# Nanobody variants against the sHSP domain of mouse heat shock protein beta-6

Target sequence: RAPSVALPTAQVSTDSGYFSVLLDVKHFLPEEISVKVVDDHVEVHARHEERPDEHGFIAREFHRRYRLPPGVDPAAVTSALSPEGVLSIQATPASAQAQLPSPPAAK

Starting nanobody sequence: QWQLVESGGGLVQAGGSLRLSCTASGFSISGFLMGWYRQTAGNEREWVAFIFNGGNAIYADSVKGRFTISRDNAKNTVYLQMNSLKPEDTAVYYCAAFRLLPVGAPLSGDGYWGQGTPVTVSS

Folding the sequences together gives this model.
């Protein structure tokens, strides 16, 4: 069997409060993928309608929910999609990234 | 006129070390997920490591503990320190950049790639 593209498998890391996900979404176009933060989870939804393949027709739908670690600011969650179809999602802990100014101590 | 240019490849004995560099021109790496891939003859490119804008890094299992990715946004450069090299690490190493976007923004599959730097590890 011919070698396939060597993509990262699904990989989740929470070392030191960082949240990182690598997810293989090669079967989906960028517009067919939705990534959002809901409550304390990152939700990934991907769906494509029926299309032909070598055996007939196929539709696919993919849902994942990843629990964000404590201390992660949901507003600081970012993603990138590579051309070979790897979706990368990162949330940095609040202590490790630029944040909005702290609330005023007193005034 | 964007570019990613790798350097630092070469011939090294097993157990040795090399440090690869990747310098960007025409764009700033500070908003990008930066990474290294490698490719051996007759095979697809294999992911090696990513480093996120905040400096958090993740590695393929085959290189974890031996390779370290780092970035210097002020020099617009990403590095791959490769230690304890093995003959199976022989490959052409490619630098890549993928734009980081806030969750909810439209995704793009666009990215920048370098031309590659060959690494040969002799036994």
């Amino acid at each position: 069997r011919a070698p396939s593209v060597a993509l990262p498998t699904a990989q989740v890391s929470t070392d030191s409060g960082y949240f990182s996900v690598l997810l293989d979404v090669k079967h989906f176009l960028p517009e067919e993928i939705s990534v959002k933060v809901v409550d304390d989870h990152v939700e990934v939804h991907a769906r494509h309608e029926e299309r032909p393949d070598e055996h007939g027709f196929i539709a696919r739908e993919f849902h994942r929910r990843y629990r964000l670690p404590p201390g992660v600011d949901p507003a600081a969650v970012t993603s990138a999609l590579s051309p070979e179809g790897v979706l990368s999602i990162q949330a940095t802990p609040a202590s490790a990234q630029a944040q909005l100014p702290s609330p005023p101590a007193a005034k | 006129q964007w570019q990613l240019v790798e350097s630092g490849g070469g011939l090294v004995q097993a157990g040795g070390s090399l440090r690869l560099s990747c310098t960007a021109s025409g764009f700033s790496i500070s908003g990008f997920l930066m990474g290294w891939y490698r490719q051996t003859a007759g095979n697809e490119r294999e992911w090696v490591a990513f480093i996120f804008n905040g400096g958090n890094a993740i590695y393929a299992d085959s290189v974890k503990g031996r390779f370290t990715i780092s970035r210097d946004n002020a020099k617009n450069t990403v590095y791959l320190q490769m230690n304890s090299l093995k003959p199976e690490d022989t490959a052409v190493y490619y630098c890549a950049a993928f734009r980081l976007l806030p969750v909810g923004a439209p995704l793009s599959g666009d990215g920048y790639w370098g031309q590659g730097t060959p690494v040969t590890v002799s036994s």

The site centred on the target's Thr78–Ser82 strand. The binder's CDR3 loop formed backbone hydrogen bonds with target Val77 and Ser79 and reached Ile33, Val35 and Leu87, while CDR2 covered target Ser20 and Leu22. Numbering is sequential along each chain, rather than by an antibody scheme. All structures and binding effects here are model predictions, not experimental findings.

1. V103I/S108L changed binder Val103, which lay against target Val35, Lys36, Val77 and Thr78, and binder Ser108, which grazed target Leu81. Predicted binding was judged about equivalent, so the start remained the running best. Ile103 kept the backbone bond to target Val77 and traded Thr78 for Val37, perhaps an even exchange.

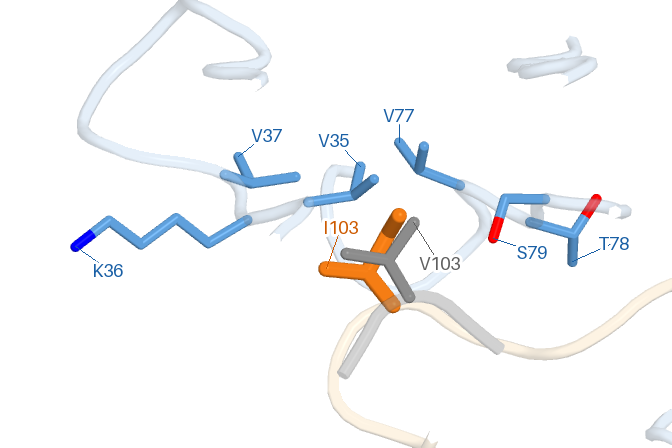
V103I near target Val35, Val37 and Val77, with the old side chain gray, the new one orange and target residues blue. These views use one predicted model apiece and draw its polar contacts as dashes; the text goes by what most predictions agree on, which may be fewer bonds.

2. N56D/S108Y/G111P replaced Asn56, which touched target Tyr18 and hydrogen-bonded to Ser20, along with two peripheral CDR3 residues. The complex showed impaired predicted binding, and the swaps were dropped. The variant could not be placed reliably, leaving the cause unclear.

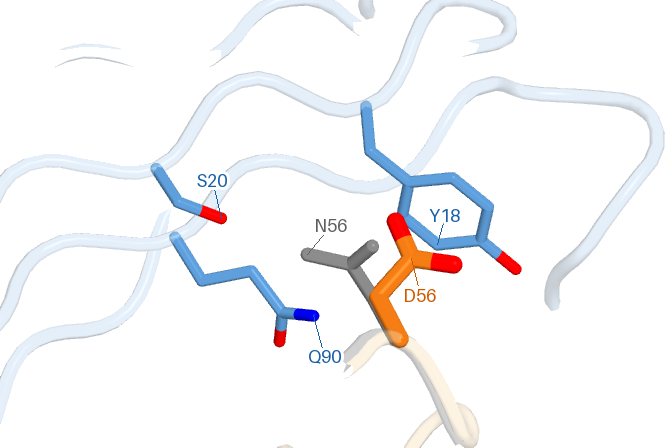
N56D overlaid on the earlier pose, near target Tyr18 and Ser20.

3. N56L/R99Y removed the same hydrogen-bonding side chain and replaced Arg99, which brushed target Ser79 and Ala80. Introducing them brought a predicted decline, and neither was kept. No dependable structure emerged to show which was responsible.

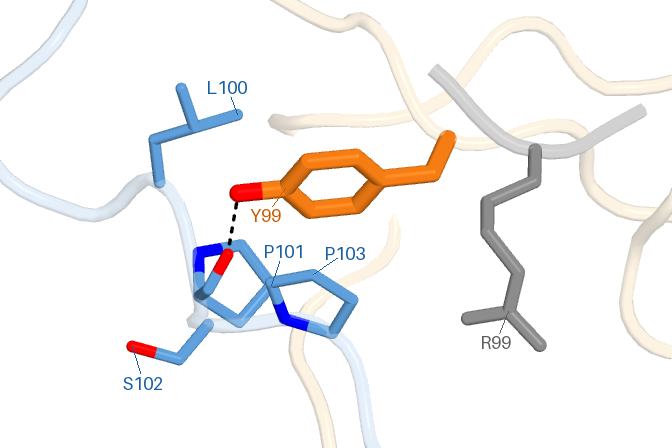
R99Y with target Leu100 through Pro103.

4. N56V/I58T/G109Y altered Asn56 again, Ile58 on target Leu22, and Gly109, which skimmed target Pro30 and Leu81–Pro83. The prediction was no real gain or loss, and the running best stood. Tyr109 settled against that patch, while Val56 lost the bond to target Ser20 and Thr58 made only faint contact. Gains in CDR3 may have offset losses in CDR2.

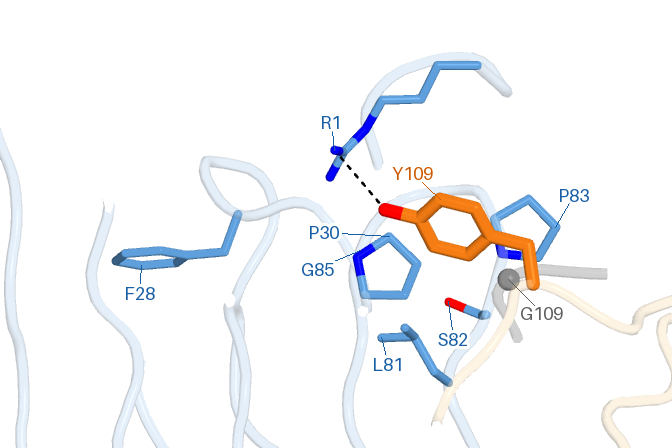
G109Y near target Pro30, Leu81, Ser82 and Pro83.

5. Y59V/F98Y/L100F changed Tyr59, marginally touching target Gln11; Phe98, against target Ser82 and Pro83; and binder Leu100, loosely over target Thr78–Ala80. Predicted binding was essentially unchanged, so nothing carried forward. Tyr98 preserved the old contacts and Phe100 spread across the strand to target Ser88 and Gln90, but binder Trp47 left target Leu22, possibly cancelling any benefit.

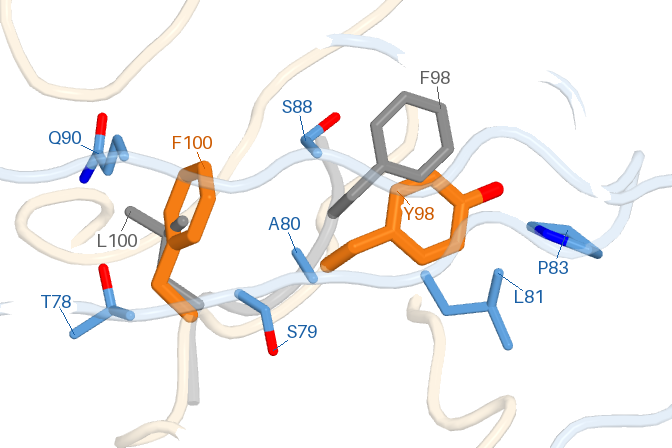
L100F and F98Y with target Thr78–Leu81, Pro83 and Gln90.

6. F98T/P102F/V103L replaced the ring against target Ser82 and Pro83, the proline grazing target Val77 and Thr78, and the valine beside target Val35. This binder was expected to attach less firmly and was set aside. Its placement was uncertain, though losing the ring at binder position 98 was one plausible cost.

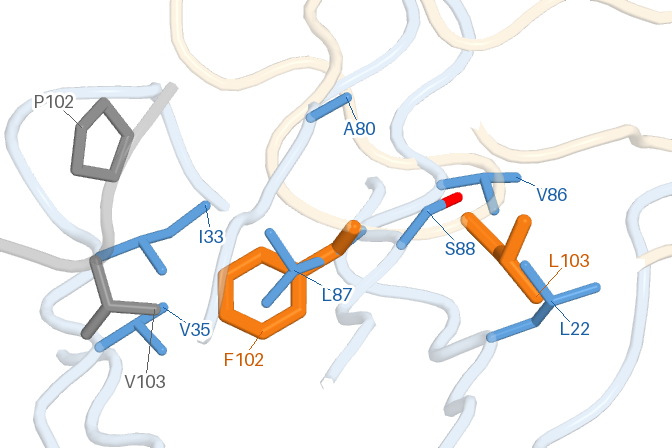
V103L and P102F overlaid on the earlier pose, with target Ile33, Val35 and Leu87.

7. P102L/V103T changed the same binder pair beside target Val77 and Thr78, leaving Phe98 intact. Against the running best, its computed binding was worse, and it was dropped. No trustworthy pose resulted. Threonine resembles valine in shape, but its hydroxyl may have suited the target's valine-rich patch poorly; losing proline's rigidity could also have mattered.

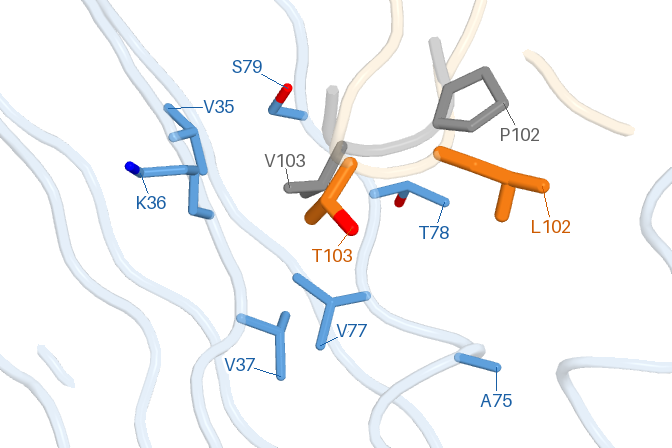
V103T and P102L near target Val35, Val37 and Val77.

8. F98Y/G109T altered two binder residues facing target Ser82 and Pro83, the phenylalanine closely and the glycine loosely. The complex showed improved predicted binding, and the variant became the running best. Tyr98 held its contacts, Thr109 rested on target Leu81–Pro83, and binder Leu100 closed onto target Ser79 and Ala80, although Asn56 lost its bond to target Ser20. A snugger CDR3 probably helped, but neither swap was tested alone.

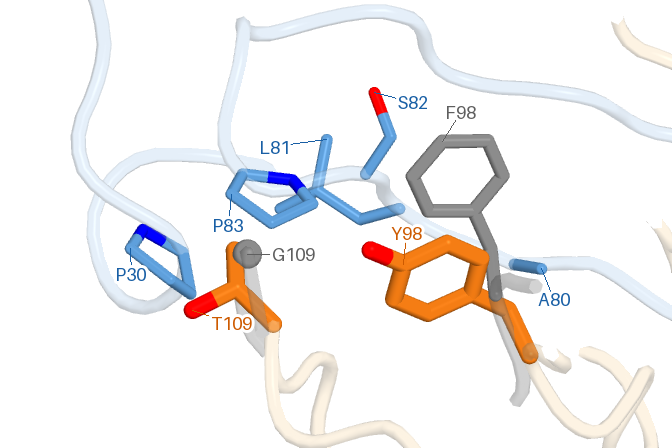
F98Y and G109T near target Leu81, Ser82 and Pro83.

9. F32Y/N53R/N56S replaced Phe32, which lay on target Pro101, and two asparagines lightly touching target Gln90 and Ser20. This was one to drop, predicted to bind far worse. Without a reliable pose, the contacts could not explain so large a loss.

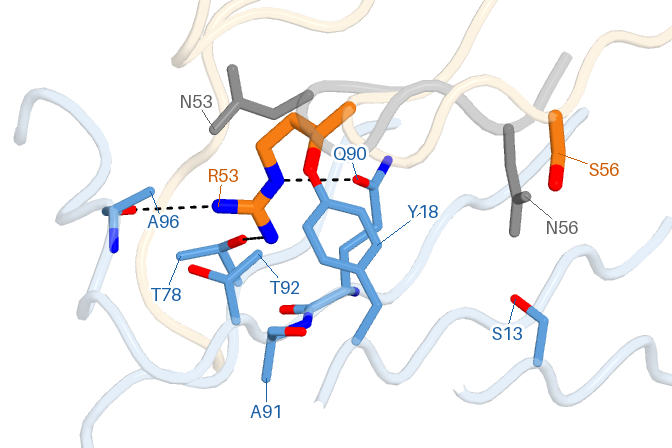
N53R and N56S with target Tyr18, Thr78 and Gln90.

10. G31V/L100T/L107V changed Gly31, which had no stable partner, binder Leu100 on target Thr78–Ala80, and Leu107 among target Pro30, Ile33, Leu81 and Leu87. Modelled binding was impaired, and the running best stayed. The arrangement was unresolved, but shortening both leucines together may have removed too much nonpolar contact.

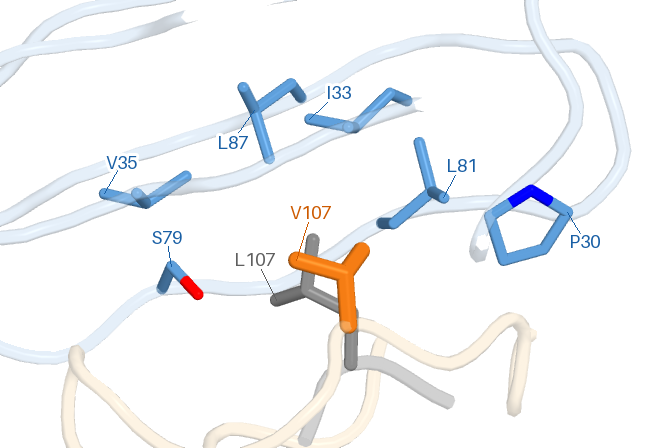
L107V near target Ile33, Leu81 and Leu87.

11. G31W/P102Y put aromatic rings in place of the unengaged Gly31 and of Pro102, which skirted target Val77 and Thr78. Carrying both, the binder was expected to attach more firmly and became the running best. The pose shifted: Trp31 met target Thr78 and the Pro101–Pro104 tail segment, hydrogen-bonding to the backbone of Pro101 and Ser102, while Tyr102 lay on target Ala76 and Thr78. Aromatic rings pair well with prolines, which may have outweighed binder Leu100 leaving target Ser79 and Ala80.

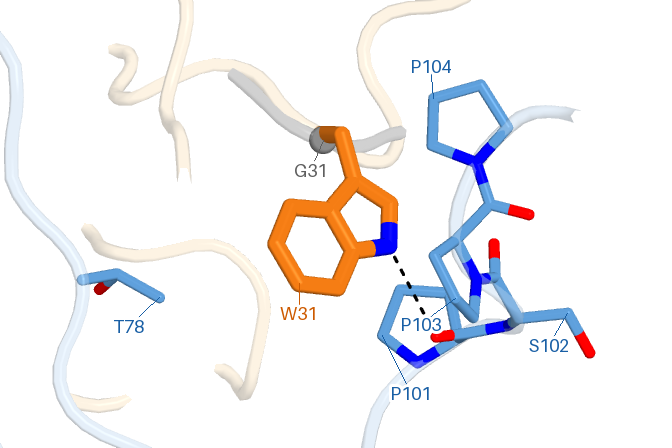
G31W with target Thr78 and Pro101–Pro104, the old binder overlaid on the new pose.

12. W31G/Y102L removed both rings, one from the target's tail and one from target Ala76 and Thr78. Predicted binding was judged far worse, and the swaps were discarded. Gly31 scarcely reached target Pro101, while Leu102 touched target Ala76 and Leu100. This pose apparently depended on one or both rings.

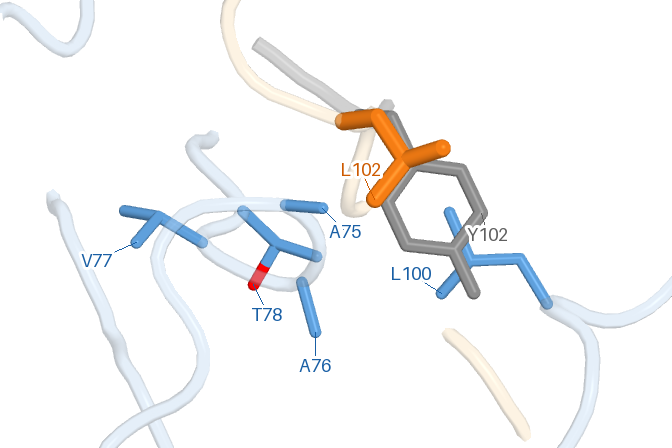
Y102L near target Ala76, Thr78 and Leu100.

13. L33H/F52L/R99I changed Leu33 on target Ala80, Phe52 on target Ser88 and Gln90, and Arg99 at the fringe of target Ser79 and Ala80. The complex showed severely impaired predicted binding, and nothing was retained. Its geometry was uncertain, but a polar histidine against the target's Ala80 methyl group was one possible mismatch.

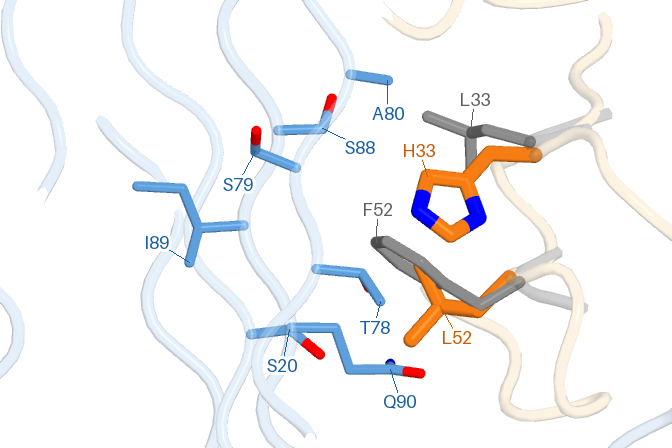
F52L and L33H overlaid on the earlier pose, near target Ala80, Ser88 and Gln90.

14. Y98H/Y102F replaced Tyr98, which covered target Ser82–Glu84 and hydrogen-bonded to Glu84, and Tyr102 on target Ala76 and Thr78. The result was a predicted decline, so the running best held. Phe102 kept its partners and added target Pro103, whereas His98 retained only target Ser82. That made Y98H the likelier cause, though it was not isolated.

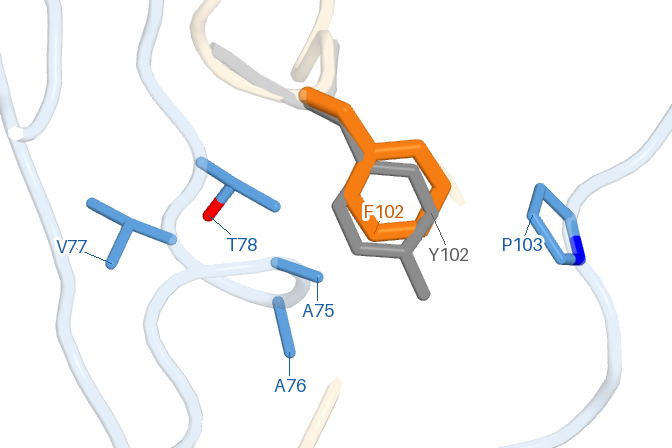
Y102F near target Ala76, Thr78 and Pro103.

15. W31F/F52Y shrank the ring on the target's tail and added a hydroxyl to the ring facing target Ser88 and Gln90. The variant was a discard, predicted to bind far worse. Tyr52 hydrogen-bonded to target Ser88, but Phe31 touched only target Leu100 and Pro101. Phenylalanine lacks tryptophan's breadth and ring NH, so a weaker hold on the tail may have contributed.

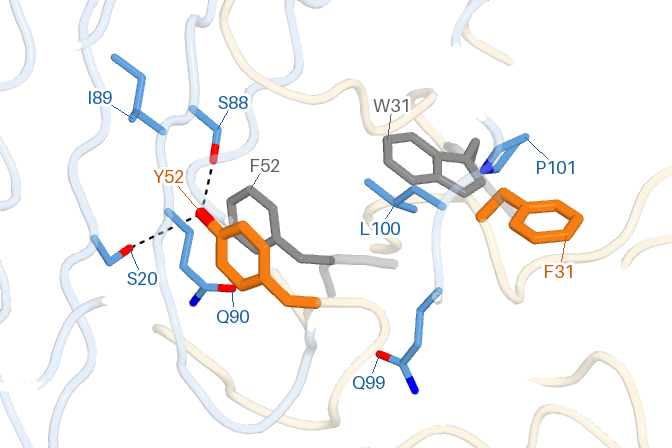
W31F and F52Y with target Ser88, Gln90, Leu100 and Pro101.

16. F52D/Y102P/L107Y changed Phe52 on target Ser88 and Gln90, Tyr102 on target Ala76 and Thr78, and Leu107 on target Ile33 and Leu81. Predicted binding improved, making this the running best. The pose shifted again: Asp52 met target Leu22, Pro102 made only light contact, and Tyr107 lay against target Ala80, Leu81 and Leu87. Binder Tyr37 and Trp47 gained contact with target Glu84, while Trp31 lost part of its hold. Aspartate is an unlikely partner for leucine, so the gain perhaps came from the overall reseating.

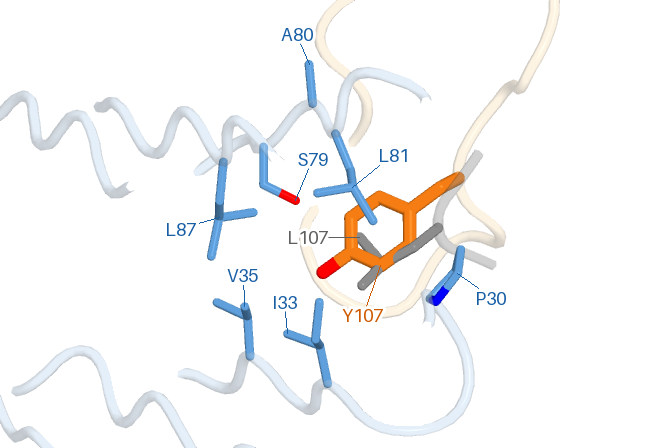
L107Y near target Ala80, Leu81 and Leu87.

17. W31G/A57T/G111P replaced Trp31, now on target Leu100 and Pro101; Ala57, just reaching target Leu22; and Gly111, which had no steady partner. The binder was expected to attach about as firmly, and the running best stayed. The new residues made little or no contact, though binder Tyr112 picked up target Pro103. The tryptophan seemed dispensable in this pose.

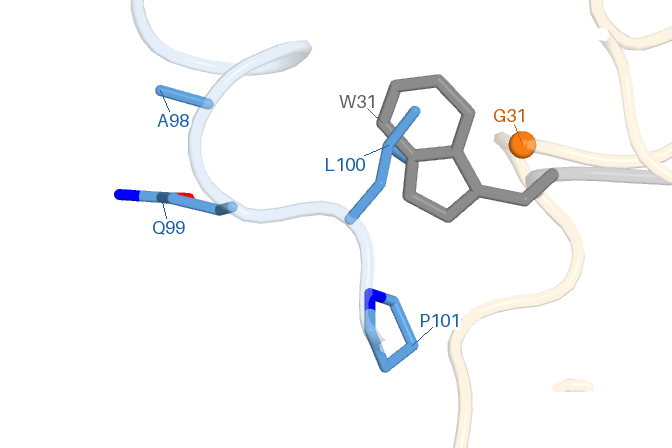
W31G near target Gln99, Leu100 and Pro101.

18. F50Y/A57N/Y107T changed Phe50 on target Ser82 and Val86, Ala57 near target Leu22, and Tyr107 on target Ala80, Leu81 and Leu87. Computed binding was roughly equivalent, and the swaps were not adopted. Tyr50 hydrogen-bonded to target Ser82 and Glu84, and Asn57 made a backbone hydrogen bond with target Gln11, while Thr107 kept only target Leu81. The new bonds may have compensated for the lost ring.

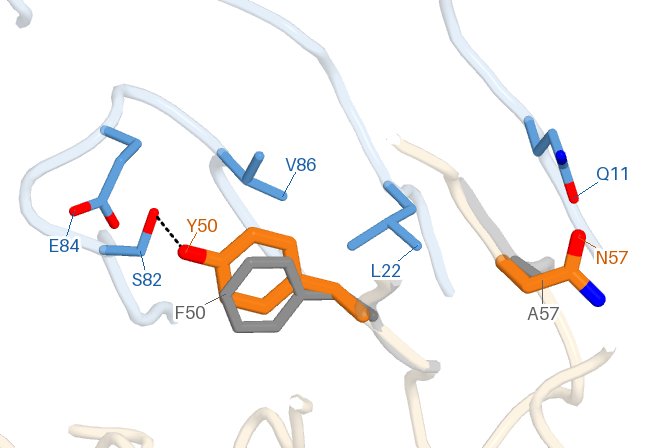
F50Y and A57N with target Gln11, Ser82 and Glu84.

The overall best was the trial 16 design, which differed from the start by G31W/F52D/F98Y/L107Y/G109T. It was predicted to bind far better than the start, with moderate confidence in its modelled interface.

Final sequence: QWQLVESGGGLVQAGGSLRLSCTASGFSISWFLMGWYRQTAGNEREWVAFIDNGGNAIYADSVKGRFTISRDNAKNTVYLQMNSLKPEDTAVYYCAAYRLLPVGAPYSTDGYWGQGTPVTVSS

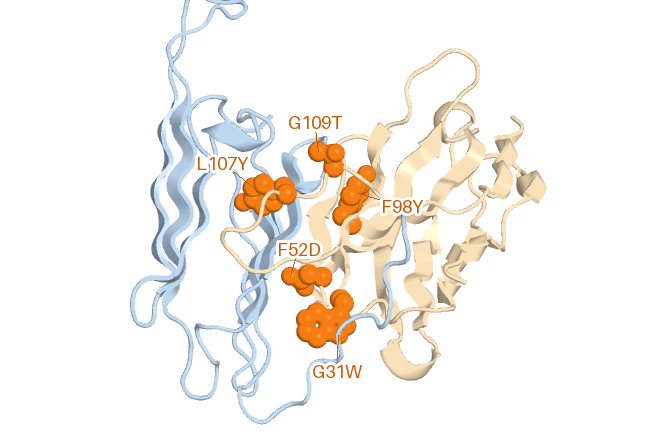
The final complex, with the target pale blue, the binder pale orange and side chains that differ from the start as orange spheres.

The predictions favored a CDR3 fitted closely along the target's Thr78–Ser82 strand, anchored by backbone bonds from binder Leu101 and Val103. In that loop they favored tyrosine or phenylalanine at 98 against target Pro83, a sizeable hydrophobic residue at 100, and valine or isoleucine at 103. Tyr107 and Thr109, both near target Leu81, each arrived in an improved variant. Elsewhere, binder Leu33 covered target Ala80; Tyr37, Trp47 and Phe50 offered rings to target Ser82, Glu84 and Val86; and Asn53 and Asn56 supplied hydrogen bonds to target Gln90 and Ser20.

The predictions disfavored combinations placing threonine at binder 98, 100 or 103, histidine at 33 or 98, or leucine or phenylalanine at 102, although none was tested singly. They favored keeping Trp31 while it was hydrogen-bonded to the target's tail, but tolerated its loss once the binder had moved.